Edits to a minibinder against a DUF4376 domain-containing protein

A tyrosine on an accessible β-strand is the landmark of this site on the target, a DUF4376 domain-containing protein. A leucine and an isoleucine follow it along the strand, and a nearby loop mixes acidic and hydrophobic residues. All structures and binding outcomes described here were computed, and none was measured.

Target sequence: MKIIIDKNKRIISYALIGKLQEAIEVDDFEFIHPVDDYIYEDGKIKYSPNIERLKKLKREELKAIRTNKLYENITVNGDTFQVRKDDLDNFWEVDYMLKTKEVVKTDARNWILADNSIKTFTYSQLMEVLTEFIKRKAGIFEKFGALSIKLEACKSAEEIETIKWEE

Starting binder sequence: MKLEEKVFVIILLHIATGEELTYEVTVTMPEDRKYLSNEQMKAFFYRIAAEKGLDPDDYSLVVHPDDQ

Here is the predicted structure of the unmutated complex.
């Protein structure tokens, strides 16, 4: 078989049949992990986990967790609200109405809760929900940043595996 | 032993032009098998070449890393 390696001896491609430009000829080898988990060193194909691929996968995992936590329902003073993107647009409209003085803080309106029930809230109470979402968001992104720094410092597959989003 | 269907990619590289042709194959295999053997990939190469009317002497069977 024929292999192509990068400057770090990492296998980036191989051919089982035919020709491959600029390839090294080697004895037949059965890959049981992704091909880029292997290096060519001392005339041999060796298993050496691809740290950069593992970091990329862990980063994607952490991003997915961040997104799920960001848009979870939020409970404020015993009431549970949806805070998806469209819901947040409605909360920013509340802020706009207060800032333009179209309403005052003690004015009230109806709002649909996460269970689809309708409850009356003051504009002050609705701004409290938005404030709690903003605080939660800041904490989520701060934790993601801290985990990202730890992940980038990892030098082994074992270290990368220890990176977890724990509450 | 439980069997399941898995989808794999077979790549034919045209030796003269560098054009790559990509084909999906479905294989029934034991649940704990994750990869095609070299022998299985070679068999798919020749089968695909015959089915598509390609001269197998014009192509290489190549494998690239999967970044997913």
């Amino acid at each position: 078989m024929k292999i192509i390696i990068d400057k770090n001896k990492r296998i980036i491609s191989y051919a089982l049949i035919g020709k491959l430009q600029e390839a090294i000829e080697v004895d037949d080898f059965e890959f049981i992990h992704p091909v880029d988990d292997y290096i060519y060193e001392d005339g041999k194909i060796k298993y050496s986990p691809n740290i950069e691929r593992l970091k990329k996968l862990k980063r994607e995992e952490l991003k997915a967790i961040r997104t799920n936590k960001l848009y979870e329902n939020i409970t404020v003073n015993g009431d549970t609200f949806q805070v998806r993107k469209d819901d947040l647009d409605n909360f920013w409209e509340v802020d706009y109405m207060l800032k333009t003085k179209e309403v005052v803080k003690t004015d009230a309106r109806n709002w649909i809760l996460a269970d689809n029930s309708i409850k009356t809230f003051t504009y002050s109470q609705l701004m409290e929900v938005l404030t709690e979402f903003i605080k939660r968001k800041a904490g989520i992104f701060e934790k993601f940043g801290a985990l990202s720094i730890k992940l980038e410092a990892c030098k082994s597959a074992e270290e990368i595996e220890t990176i977890k989003w724990e509450e | 032993m439980k069997l399941e269907e898995k989808v794999f990619v077979i790549i034919l590289l045209h030796i003269a032009t560098g054009e790559e042709l990509t084909y999906e194959v479905t294989v029934t295999m034991p649940e704990d098998r994750k990869y095609l053997s070299n022998e299985q990939m070679k068999a798919f190469f020749y089968r695909i070449a015959a089915e598509k009317g390609l001269d197998p002497d014009d192509y290489s069977l190549v494998v690239h890393p999967d970044d997913q």

In the starting model, the binder's third strand paired with the target strand, making backbone hydrogen bonds from L61 to target L16 and I17 and from V63 to target Y14. The binder's helix laid M41, K42, F45 and Y46 over target L16 and I17, while binder Y35, N38 and P65 met the target loop.

The first variant combined Y35F and A50K, and predicted binding improved. Y35, in a binder loop, had rested against target I32 and H33, and phenylalanine extended that contact to target P34. Binder Q68 also gained packing and a hydrogen bond to the backbone at target V35. Dropping the hydroxyl may suit this largely nonpolar patch, although A50K, on the helix and without steady target contact, could have contributed. This variant became the current lead.

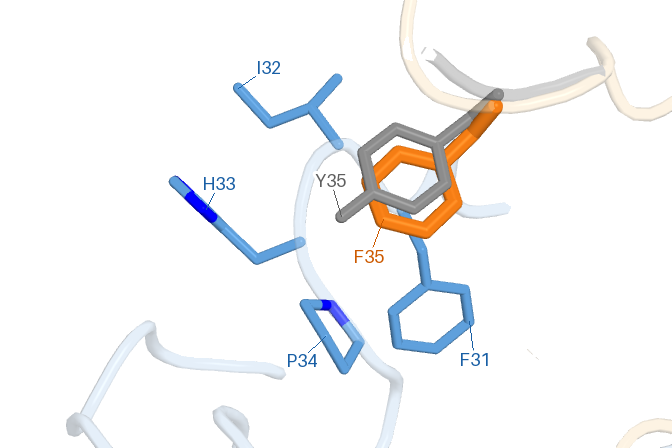
Binder edit Y35F beside target F31, I32, H33 and P34, with the old side chain gray, the new one orange and target residues blue. Only one of the repeated predictions is pictured each time, with dashes for its possible hydrogen bonds; a bond that most other predictions lack is treated as absent in the text.

M41N with L61Q reduced predicted binding. On the helix, N41 still touched target L16, and on the strand, Q61 kept the pairing and packing with target L16 and I17. The likely cost was placing polar amides against hydrocarbon side chains, though the two edits could not be separated.

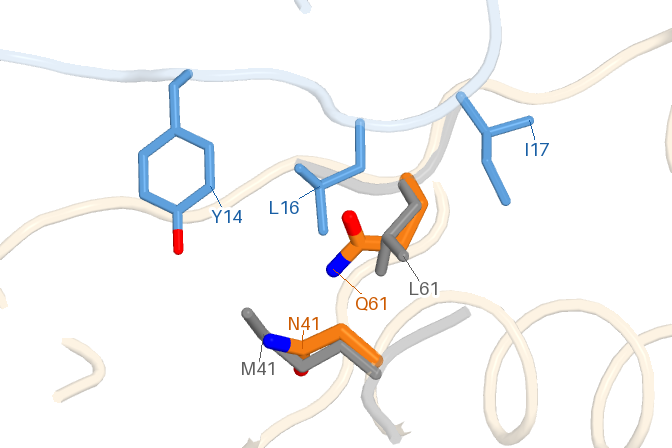
Binder edits L61Q and M41N with target Y14, L16 and I17.

A large reduction in predicted binding followed N38Y and V63I. N38, on the helix, had hydrogen-bonded to target E30 through its side chain and backbone. Tyrosine kept a bond to the backbone of target F29 and lay against target Y14, L16 and F29, but gave up E30, and binder F35 lost target P34. I63 kept its strand contacts and added target L16, so the bulky tyrosine seems the likelier cause.

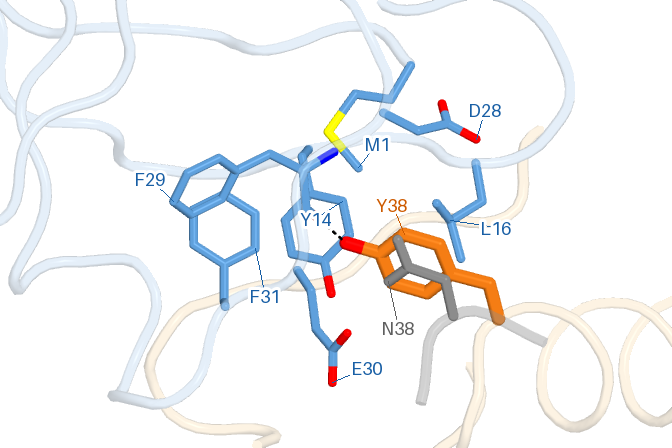
Binder edit N38Y among target residues including Y14, L16, F29 and E30.

I15W and P65N left predicted binding essentially unchanged. Tryptophan leaned on target K19, as the loop's isoleucine had. Unlike proline, N65 has a backbone NH, and it formed a backbone hydrogen bond with target I12. Binder Q68, however, let go of target V35, perhaps cancelling the gain.

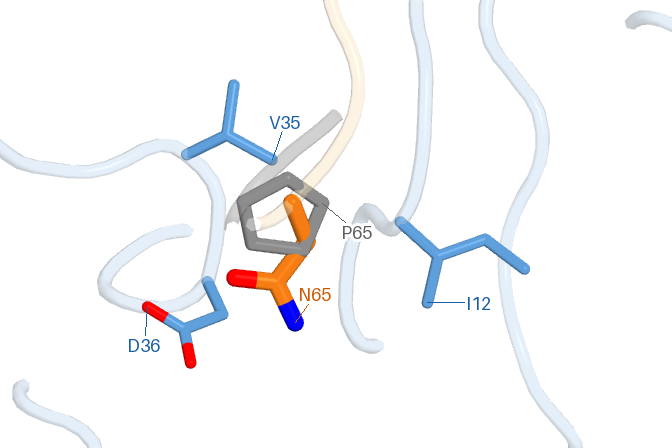
Binder edit P65N near target I12, V35 and D36.

With S37R and E39H, predicted binding again stayed about level. These positions, around the start of the helix, only grazed target E30 before and after, and the arginine formed no salt bridge.

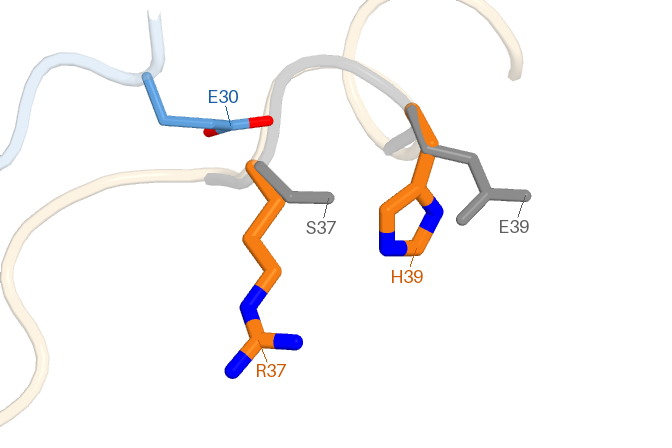
Binder edits S37R and E39H beside target E30.

S37T together with P65K improved predicted binding. T37 stayed marginal to target E30. Where proline had touched target V35 and D36, K65 lay against target I12 and D36 and made a backbone hydrogen bond with I12, while binder Q68 kept its hold on target V35. Longer strand pairing and a positive charge near an aspartate plausibly helped, though neither edit was tested alone. Both were carried forward into the current lead.

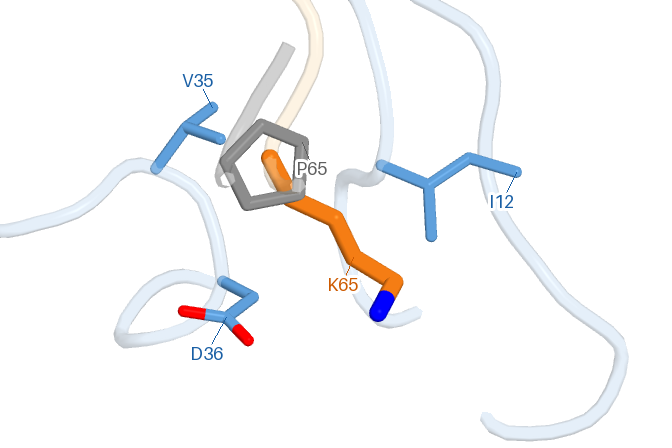
Binder edit P65K with target I12, V35 and D36.

L13M and M41R made no appreciable difference to predicted binding. M13, on the first strand, settled against target L20, which leucine had only brushed. R41 retained the contact with target L16, presumably through the hydrocarbon part of its long side chain.

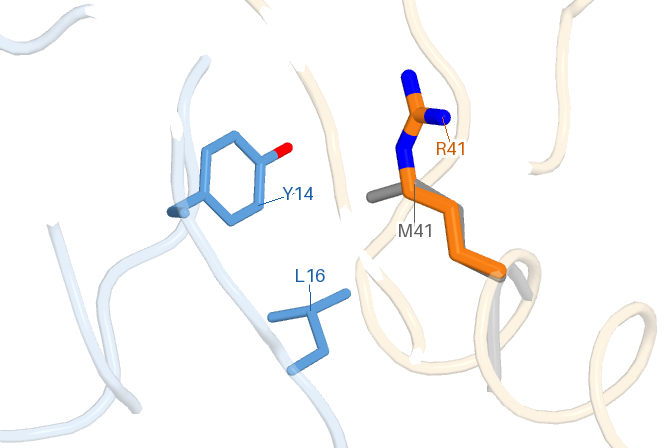
Binder edit M41R next to target Y14 and L16.

When L13M was paired with I15K, predicted binding was likewise unchanged. M13 again reached target L20, and K15 stayed against target K19 despite their like charges. Binder K42 and V62 picked up target L16 and L20, respectively, to no evident benefit.

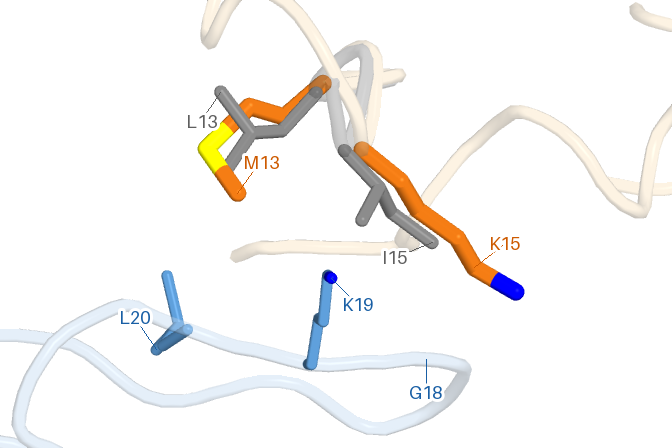
Binder edits L13M and I15K near target G18, K19 and L20.

V62E and V63A sharply reduced predicted binding. The contact at binder position 62 shifted from target A15 to L20, and binder H64 traded its hydrogen bond to target S13 for simple packing. A63 still paired with and touched target Y14. Removing two β-branched valines may have weakened the pairing strand, and alanine offers the tyrosine less surface.

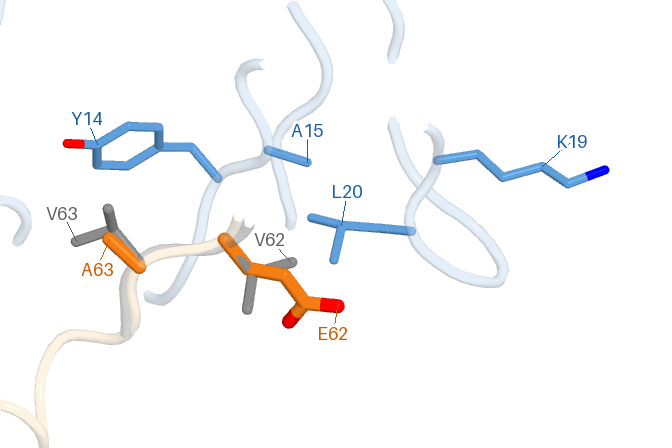
Binder edits V63A and V62E with target Y14, A15, K19 and L20.

After F8K and D66G, predicted binding held steady. Neither position 8 on the first strand nor position 66 in the tail had a lasting target contact with either side chain, though binder Q68 gained one with target P34.

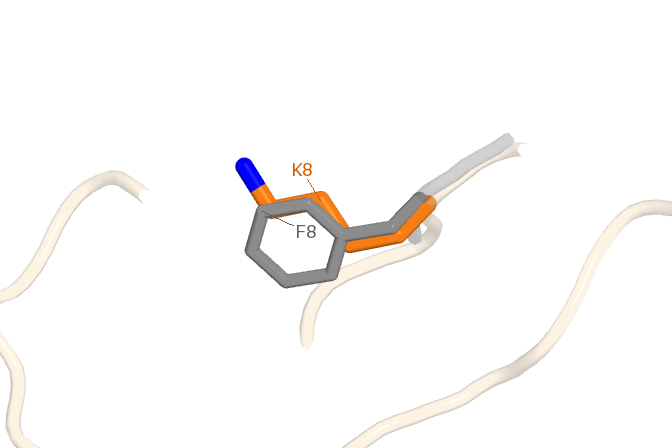
Binder edit F8K, with no target residue close enough to draw.

The variant carrying L13R and L61W showed reduced predicted binding. W61 lost the leucine's packing against target L16 and I17 and its backbone bond with L16. Neighbouring contacts rearranged, with binder Y46 leaving target I17. Since R13 gave up only a glancing contact, the simplest reading is that the indole was too large for this spot.

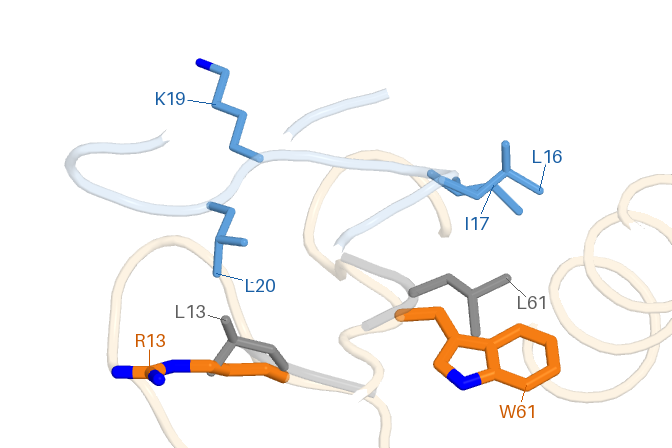
Binder edits L61W and L13R with target L16, I17, K19 and L20.

M41R and K42R left predicted binding much as it was. R41 stayed on target L16. R42 kept the lysine's contact with target I17, packed against target L16, hydrogen-bonded to its backbone and formed a salt bridge with target D28. The contacts do not explain why this brought no gain.

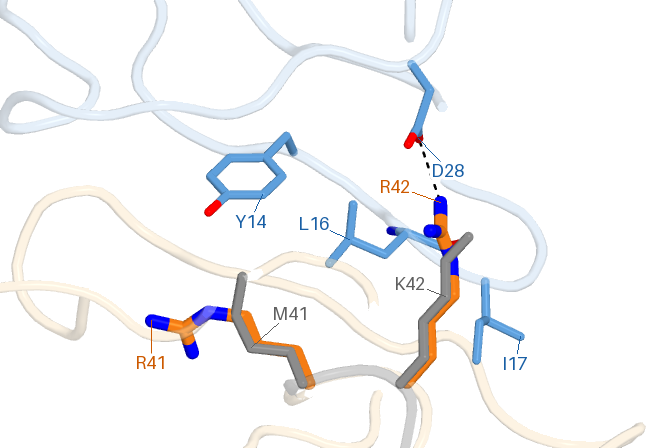
Binder edits K42R and M41R beside target Y14, L16, I17 and D28.

With L36M and V63P, predicted binding was greatly reduced. Loop position 36 remained at the fringe of target E30. P63 still touched target Y14 but lost the backbone bond to it, as expected for a residue without an amide hydrogen. The bonds from binder H64 to target S13 and from binder K65 to target I12 also disappeared, suggesting that proline unzipped this end of the pairing.

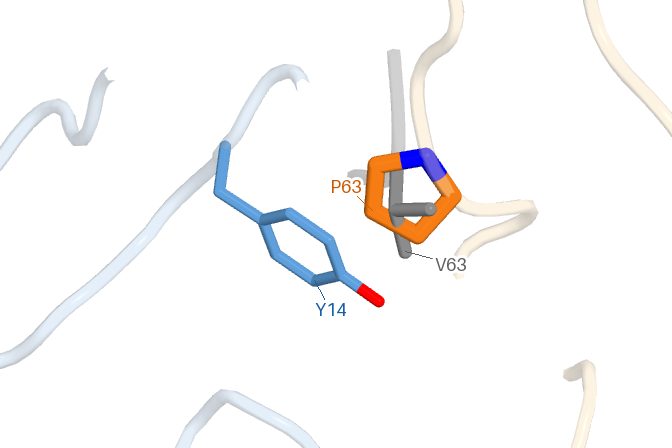
Binder edit V63P against target Y14.

M41L plus V63T gave no real change in predicted binding. Leucine took over the contact with target L16, and threonine kept both pairing and packing with target Y14. Threonine shares valine's size and β-branching, which probably explains the tolerance.

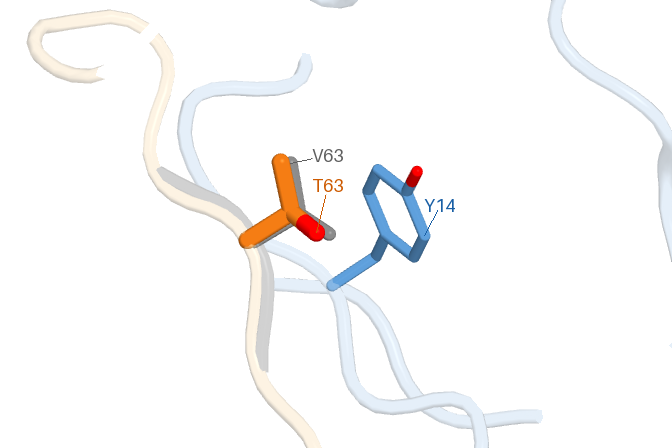
Binder edit V63T beside target Y14.

F35V and N38G also left predicted binding about the same. The smaller valine still reached target I32, H33 and P34. G38 lost the asparagine's side-chain contacts but kept the backbone bond to target E30, which also gained a salt bridge from binder R33. Staying engaged with that glutamate may be what distinguished glycine from the earlier tyrosine.

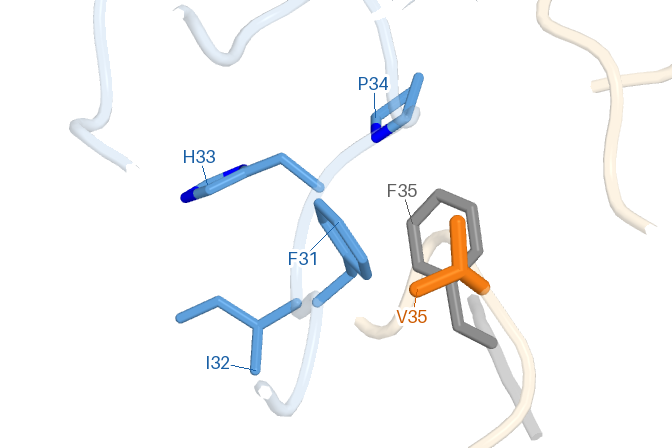
Binder edit F35V with target F31, I32, H33 and P34.

For F44L with V63T, predicted binding was effectively unchanged. Helix position 44 made no persistent target contact before or after, and T63 again reproduced valine's interactions with target Y14.

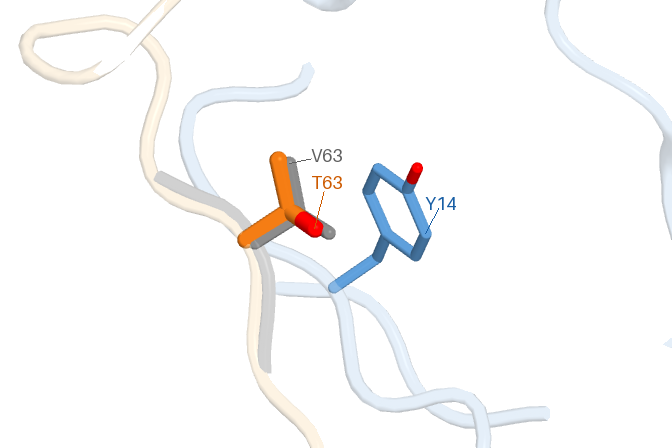
Binder edit V63T and target Y14.

Y59W and K65N reduced predicted binding. Position 59, on the third strand, only skimmed target I17 and G18 with either ring. N65 kept the lysine's contacts with target I12 and D36, but binder Q68 released target V35, as in the earlier asparagine variant. That loss, or the missing positive charge, could account for the result, though an effect of W59 cannot be excluded.

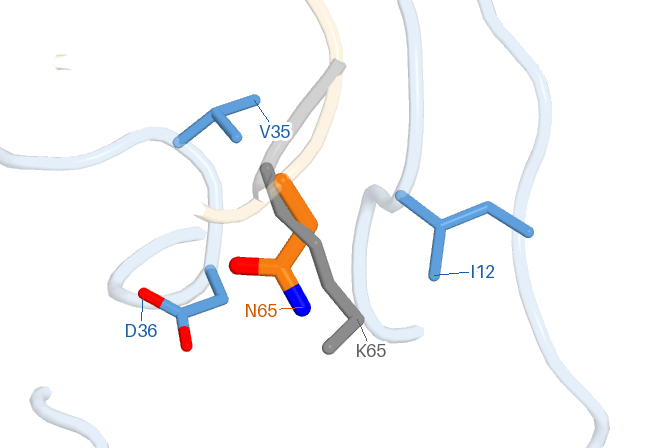
Binder edit K65N near target I12, V35 and D36.

Combining V63Y with K65E reduced predicted binding as well. Y63 stayed paired with target Y14 and reached target V35, while binder Q68 lost that valine and binder I15 lost target K19. E65 kept the backbone bond to target I12 but put a negative charge beside target D36. Charge repulsion and crowding by the ring are both plausible causes.

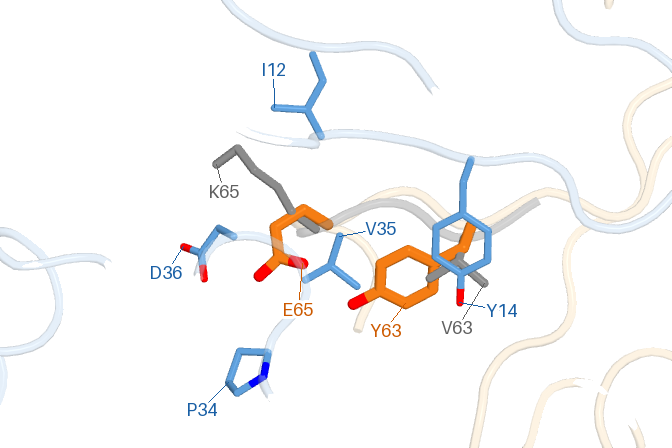
Binder edits K65E and V63Y with target I12, Y14, P34, V35 and D36.

The best design overall was therefore the lead carrying Y35F, S37T, A50K and P65K. Its predicted binding was greatly improved over the start, and its interface was modelled with confidence.

Final binder sequence: MKLEEKVFVIILLHIATGEELTYEVTVTMPEDRKFLTNEQMKAFFYRIAKEKGLDPDDYSLVVHKDDQ

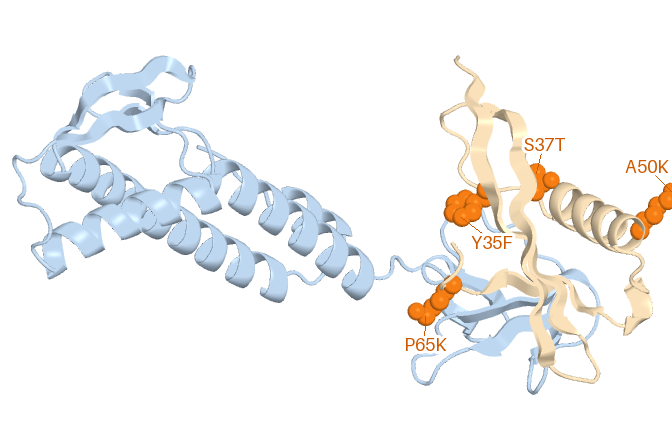
The whole final complex, with the target pale blue, the binder pale orange and side chains that differ from the start as orange spheres.

The predictions favor a binder strand that pairs with the target from I12 to I17. Leucine suited binder position 61, valine position 62, and valine or threonine position 63, with H64 bonding to target S13. At binder position 65 they favor lysine, which offers a backbone NH to target I12 and a positive charge near target D36, while Q68 stays on target V35.

Around that strand, they favor a helix that covers target L16 and I17, with methionine, leucine or arginine at binder position 41, lysine or arginine at 42, and the aromatic F45 and Y46, which were never varied. Binder position 35 did well with a nonpolar side chain against target I32 to P34, and position 38 with a small residue that preserved the backbone bond to target E30. Although all edits came in pairs, the predictions argue against glutamine or tryptophan at binder position 61, proline, alanine or tyrosine at 63, glutamate at 62 or 65, and a bulky ring at 38.